# Substitutions in a minibinder against a DUF2794 domain protein

The target was a DUF2794 domain-containing protein from Alphaproteobacteria. Its site combined a helical face, where hydrophobic side chains lay between charged ones, with a neighboring strand that offered both aromatic rings and backbone hydrogen-bonding groups.

Target sequence: MLSGGGGGQAGGPGGTIVAFPSRQPDQVGFSREELSRILDTYGRMVSAGQWRDYAMDFTRDFASFAAFKRTAERPQARIEKRPSLRSRQGMWTLYGEHGQVLKRGHDLAGVLAPIERRLVKVVTG

Starting minibinder, 67 residues: MKVFELDLKRPLDRLIFRFFLRNELALVKGYADDPNRYELIPPRNVGDLSAEEIFEIFRERLSEVFE

All complexes were modeled, so every contact and binding outcome here is a prediction rather than a measurement.

At the start, the binder's first helix lay against the target strand. Binder Leu15, Phe19 and Asn23 covered target Tyr54, Met56 and Phe58, while binder Arg18 and Arg22 formed salt bridges to target Asp53. The second helix followed the target helix, with binder Ile57, Phe58, Arg61, Leu62, Val65 and Phe66 spanning target Arg32 to Val46. Each variant was made from the best design so far, called the baseline, and substitutions always refer to the binder.

## K9R+L15I+F19N

Following K9R+L15I+F19N, predicted binding was reduced. In the first helix, Asn19 hydrogen-bonded to target Tyr54 but gave up the phenylalanine's contacts with target Met56 and Phe58. Binder Ile15 still touched that tyrosine, without the earlier backbone hydrogen bond, and loop position 9 had no lasting contact as either residue. The lost contacts may have mattered in this combination, but no single substitution could be blamed.

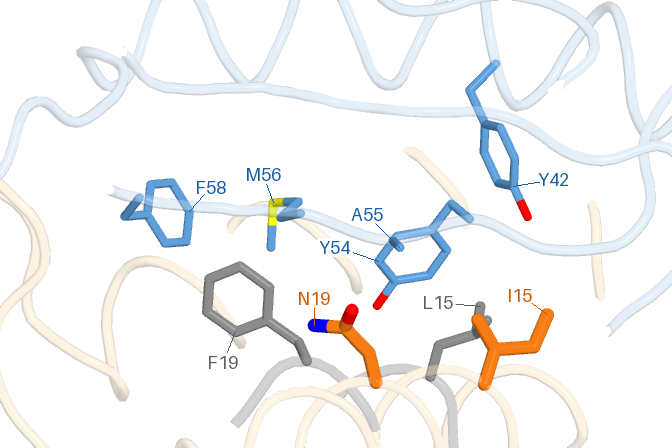
F19N and L15I near target Tyr54, Met56 and Phe58, with old side chains gray, new ones orange and target residues blue. Only one of the repeated predictions is pictured each time, with dashes for its possible hydrogen bonds; the discussion ignores those that don't recur across predictions.

## R44E+G47S+I57A+L62Y

The modeled interaction suffered badly with R44E+G47S+I57A+L62Y, and no reliable complex emerged. In the second helix, Ile57 had covered target Arg32, Leu35 and Ser36, and Leu62 had met target Leu39 and Tyr42. Shrinking one while enlarging the other plausibly spoiled the fit between the helices. Binder loop positions 44 and 47 had only grazed the target.

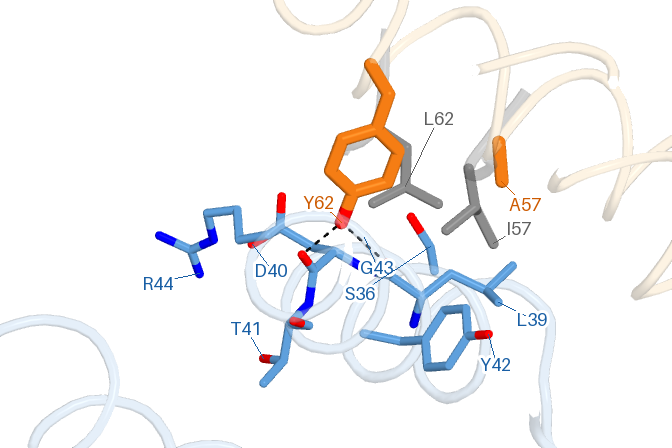
L62Y and I57A with target Ser36, Leu39 and Tyr42.

## G30Q+R44T+E56D+R61D

The G30Q+R44T+E56D+R61D variant fell far short of the baseline in predicted binding, and its placement was uncertain. Binder Arg61 had paired with target Asp40, so an aspartate there would be expected to turn attraction into repulsion. Shortening binder Glu56 could also have strained its salt bridge to target Arg32. The other two positions had been peripheral.

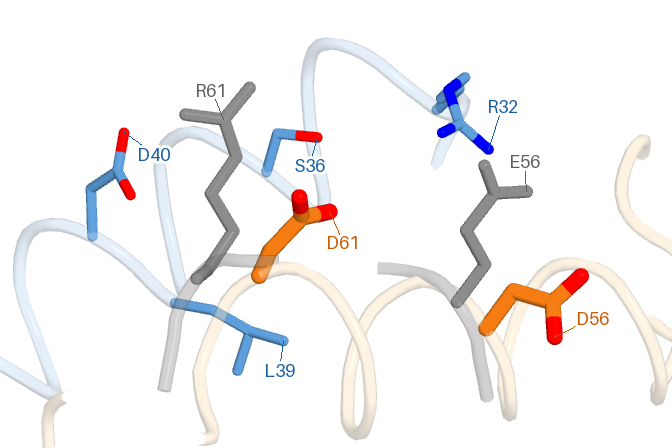
R61D and E56D laid onto the baseline pose, with target Arg32 and Asp40.

## L15I+L27S+K29E+R61W

L15I+L27S+K29E+R61W was strongly unfavorable for predicted binding. With no trustworthy new arrangement, only the old contacts offered clues. Tryptophan could not reproduce the salt bridge from binder Arg61 to target Asp40, and serine removed most of the side chain that binder Leu27, in the second strand, had rested against target Val18 and Ala19. Binder Lys29 had scarcely reached the target, and position 15 stayed hydrophobic.

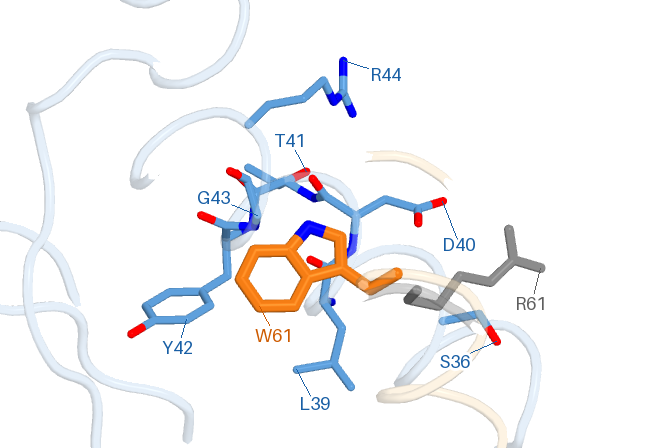
R61W laid onto the baseline pose, beside target Ser36, Leu39 and Asp40.

## L15I+L21A+E24Q

When L15I+L21A+E24Q went into the binder, predicted affinity rose. Binder Ile15 kept both the packing and the backbone hydrogen bond with target Tyr54. In the loop after the first helix, Gln24 exchanged the glutamate's contact with target Phe20 for a hydrogen bond to target Ser22, while position 21 made no steady contact before or after.

Farther away, binder Phe66 reached target Tyr42, and binder Glu60 lost its salt bridge to target Arg32. The new contacts may have outweighed that loss. All three substitutions were carried forward.

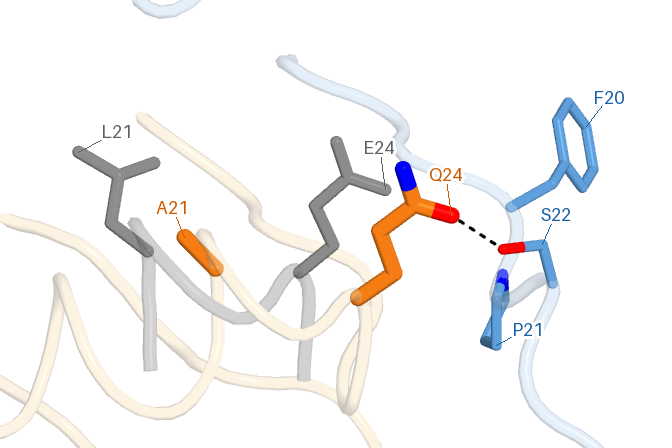
E24Q and L21A with target Phe20, Pro21 and Ser22.

## A26E+G47R+R61P

Next to the new baseline, A26E+G47R+R61P was predicted to bind far worse, with no well-defined complex. Proline removed the side chain that had joined the binder to target Ser36, Leu39 and Asp40. Having no backbone NH, it may also have distorted the second helix. The other substitutions added charges at the rim of the interface, with unknown individual effects.

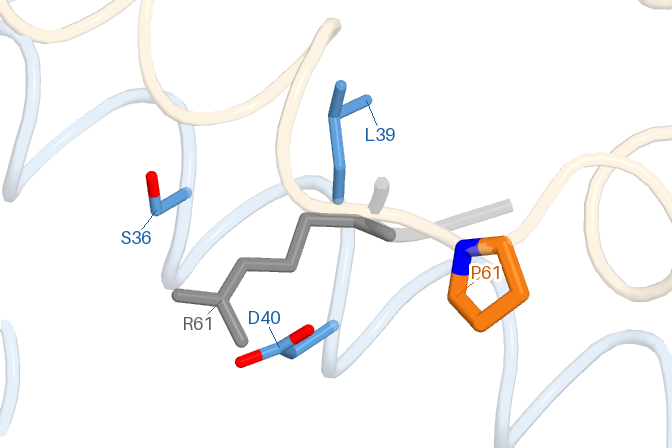
R61P laid onto the baseline pose, with target Ser36, Leu39 and Asp40.

## R44P+I57V+L62M

Following R44P+I57V+L62M, computed binding was sharply reduced. The second helix looked little changed at the substituted sites: Val57 kept the isoleucine's partners, and Met62 added target Gly43 to Leu39 and Tyr42. Binder Pro44, however, lost the arginine's contact with target Pro21.

Elsewhere, binder Arg61 lost its salt bridge to target Asp40, binder Val46 left target Phe58, and binder Phe66 left target Tyr42. Gains at binder Leu25 and Glu60 apparently did not compensate, which shows why it pays to look beyond the substituted residues.

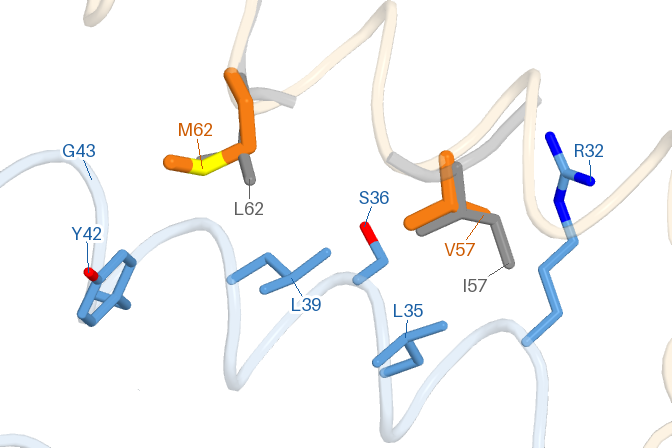
I57V and L62M with target Arg32, Leu35, Leu39 and Tyr42.

## P11Q+F19N+P43V+R61K

The predicted interaction benefited from P11Q+F19N+P43V+R61K. The binder shifted, and its first helix made new hydrogen bonds to the target's backbone: Gln11 reached target Arg52, where proline had made no contact, and Asn19 bonded to target Tyr54 and Met56 in place of the phenylalanine's packing on Met56 and Phe58. Side-chain amides can both donate and accept hydrogen bonds, which suits an exposed strand. Binder Arg22 now engaged the backbone of target Met56 and the charge of target Asp57.

Binder Lys61 preserved the salt bridge to target Asp40, and position 43 stayed off the interface. A few contacts were lost, including the backbone hydrogen bond between binder Ile15 and target Tyr54. F19N had earlier been part of a losing variant, so its value probably depended on its neighbors and the pose. All four substitutions entered the baseline.

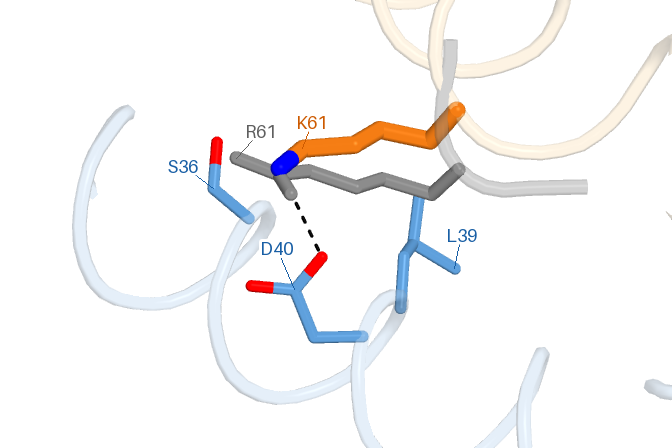
R61K with target Ser36, Leu39 and Asp40, the old binder laid onto the new pose.

## R22Q+L49F+I54V+F58N

In predicted binding, R22Q+L49F+I54V+F58N greatly underperformed the baseline, and the binder could not be placed reliably. Gln22 lacked the charge that had paired with target Asp57. Binder Asn58 put a polar group where phenylalanine had met target Leu39, Tyr54 and Met56. Either could have been costly, as could resizing binder Leu49 beside target Ser31 and Arg32, or binder Ile54 beside target Leu35.

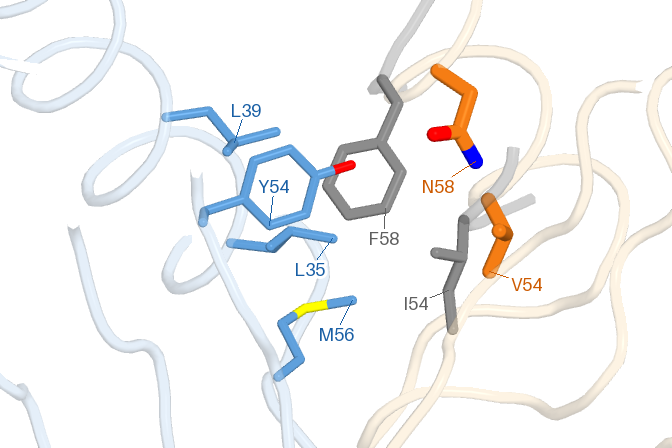
F58N and I54V laid onto the baseline pose, with target Leu35, Leu39, Tyr54 and Met56.

## I15S

I15S was highly unfavorable for modeled binding and left no dependable complex. Binder Ile15 had lain against target Asp53 and Tyr54, and a small polar serine probably could not cover that surface. Because the substitution came alone, it was good evidence that this first-helix position needed hydrophobic bulk, which both leucine and isoleucine had supplied.

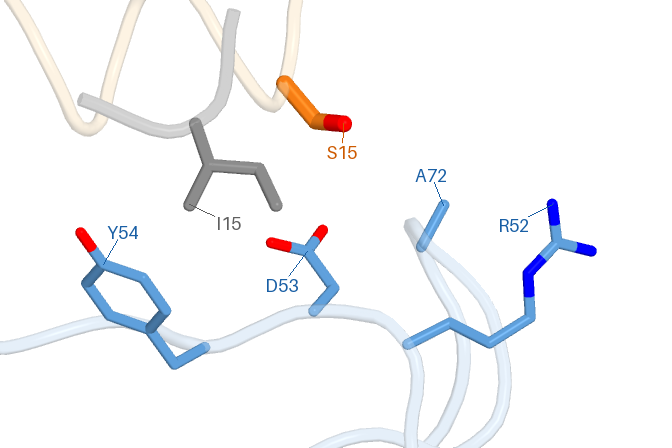
I15S laid onto the baseline pose, near target Arg52, Asp53 and Tyr54.

## N45H+E53N+K61R+F66E

With N45H+E53N+K61R+F66E in the binder, predicted affinity fell. Both ends of the second helix lost contacts. Asn53 only brushed target Arg32, where glutamate had formed a salt bridge, and Glu66 abandoned the phenylalanine's packing against target Tyr42 and Val46. These were the likelier causes, since binder Arg61 retained the lysine's partners and loop position 45 remained uninvolved.

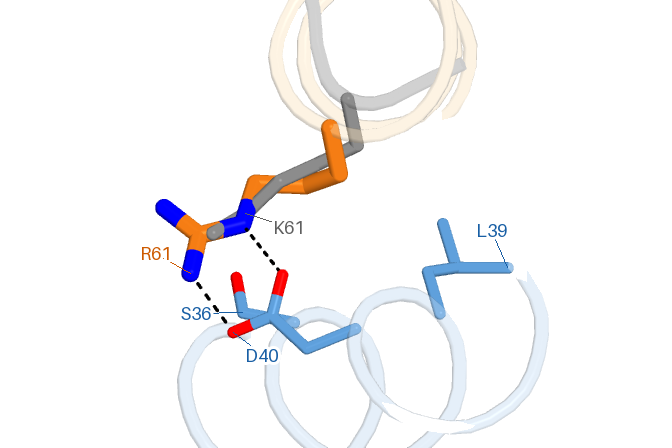
K61R beside target Ser36, Leu39 and Asp40.

## F58I

Compared with the baseline, the F58I variant was predicted to bind better. In the second helix, phenylalanine had touched target Leu39, Tyr54 and Met56, whereas isoleucine touched only Leu39. Binder Lys61 also gained packing against target Asp40. Perhaps the smaller, still hydrophobic side chain let the helices settle together more comfortably, though the contacts alone did not explain the gain. F58I was kept.

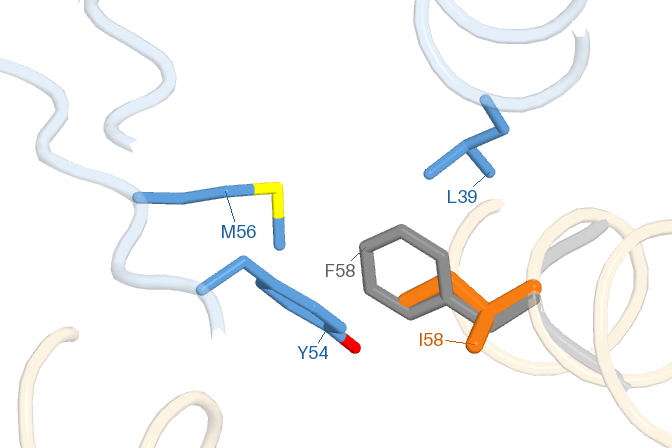
F58I with target Leu39, Tyr54 and Met56, the old binder laid onto the new pose.

## V43A+R44K+I57M+F66Y

The modeled interaction was essentially unaffected by V43A+R44K+I57M+F66Y. Binder Tyr66 kept the ring's packing and added hydrogen bonds to target Tyr42 and the backbone of target Arg52. Binder Met57 picked up target Ser36, Lys44 maintained the arginine's hydrogen bond to target Gln27, and position 43 stayed clear. The extra contacts brought no net advantage, possibly because polar groups must shed water to make them, and the baseline stood.

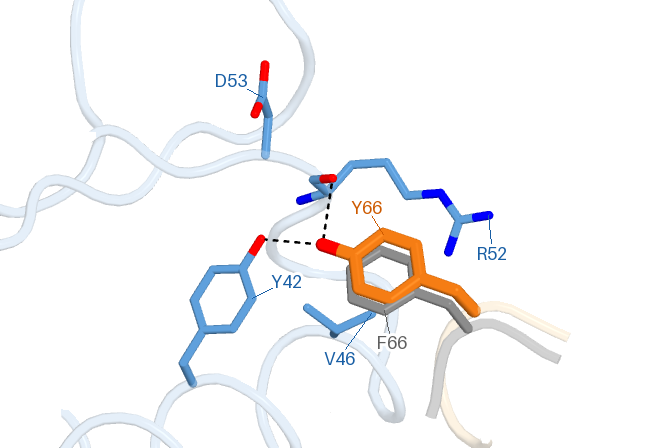
F66Y with target Tyr42, Val46 and Arg52.

## V46I+E53K+I57V+V65L

The V46I+E53K+I57V+V65L variant trailed the baseline by a wide margin in computed binding, and its orientation was unresolved. E53K put a positive charge opposite target Arg32, making repulsion a reasonable suspect. The variant also enlarged binder Val46 against target Phe58 and binder Val65 against target Gly43 and Val46, and it trimmed binder Ile57, so poor fit could have contributed too.

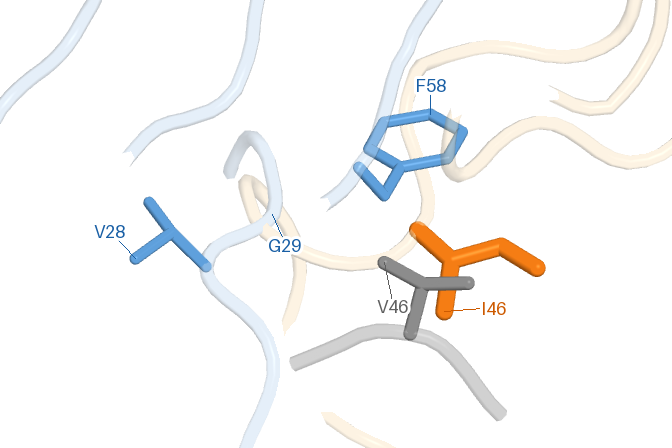
V46I laid onto the baseline pose, with target Val28, Gly29 and Phe58.

## V28F+V46A+R59Y

V28F+V46A+R59Y was very unfavorable for predicted binding and yielded no convincing complex. Of these binder residues, only loop Val46 had held a steady contact, with target Phe58, which alanine might not reach. The new rings in the second strand and second helix could instead have disturbed the binder's own fold.

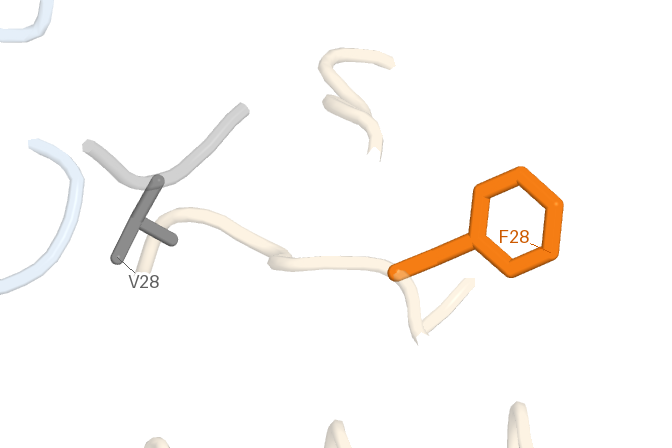
V28F laid onto the baseline pose, with no target residue close enough to draw.

## G30P

When G30P was introduced, predicted affinity held about level. The pose shifted, but neither glycine nor proline at this second-strand position made lasting contact with the target, which may explain the tolerance. The substitution was not kept.

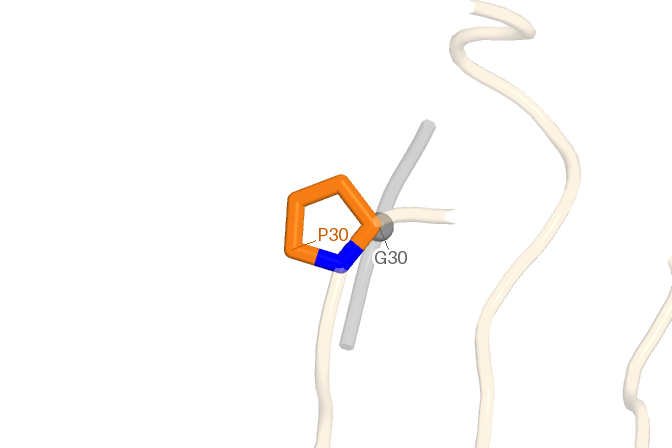
G30P, with no target residue near enough to be shown.

## A21F

Next to the baseline, A21F was expected to bind far worse, and its binding mode was uncertain. Binder Ala21 had no steady target partner, so lost contacts did not explain this. Leucine had been accommodated at this first-helix position in the starting design, but a rigid ring may have crowded the binder itself or the nearby target segment.

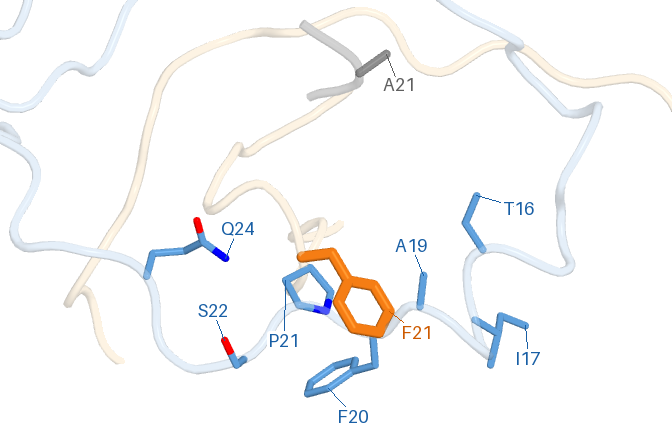
A21F laid onto the baseline pose, near target Ile17, Ala19, Phe20 and Pro21.

## L49I+I54A+V65G+F66Y

Following L49I+I54A+V65G+F66Y, predicted binding was greatly reduced, with no credible placement. Alanine cut back binder Ile54, which had met target Leu35. Glycine removed the side chain facing target Gly43 and Val46 and may have frayed the end of the second helix, while L49I reshaped a loop residue beside target Ser31 and Arg32. F66Y had been tolerated in another combination, making it a less likely cause.

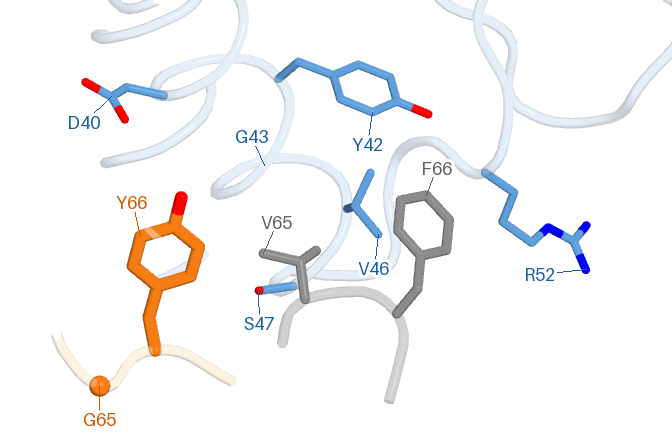
F66Y and V65G laid onto the baseline pose, with target Tyr42, Gly43 and Val46.

## The final design and the target's preferences

The best design was the one that emerged from the F58I variant. It carried P11Q+L15I+F19N+L21A+E24Q+P43V+F58I+R61K and was predicted to bind far better than the start.

Final sequence: MKVFELDLKRQLDRIIFRNFARNQLALVKGYADDPNRYELIPVRNVGDLSAEEIFEIIREKLSEVFE

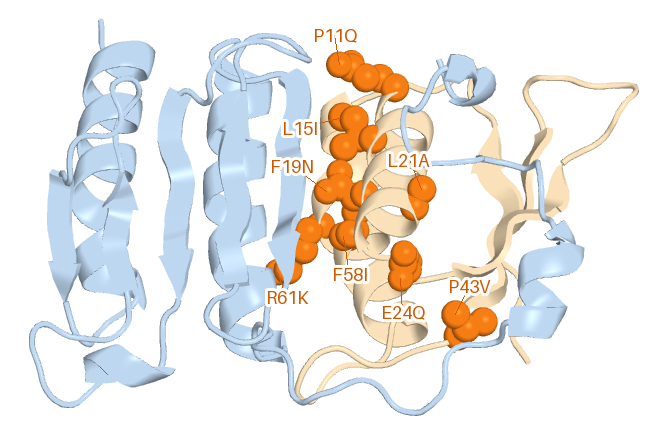
The final complex, with the target pale blue, the binder pale orange and side chains that differ from the start as orange spheres.

Along the target strand, the predictions favored a hydrophobic anchor, binder Ile15 against target Tyr54, surrounded by polar partners. Binder Gln11, Asn19 and Asn23 hydrogen-bonded to the target backbone, and binder Arg18 and Arg22 paired with target Asp53 and Asp57. That network was supported as a whole, since none of its polar members was changed alone.

Along the target helix, they favored aliphatic side chains at binder positions 54, 57, 58, 62 and 65, with isoleucine preferred to phenylalanine at 58, and an aromatic ring at 66. Complementary charges accompanied this packing: binder Glu53 for target Arg32, and lysine or arginine at binder position 61 for target Asp40. Binder Val46 and Leu49 added hydrophobic contacts from the loop.

The clearest things to avoid were serine at binder position 15 and phenylalanine at 21, each strongly disfavored alone. Combined substitutions also argued against removing or reversing the charges at 53 and 61, or replacing the second helix's hydrophobic contacts with very small side chains, asparagine or glutamate.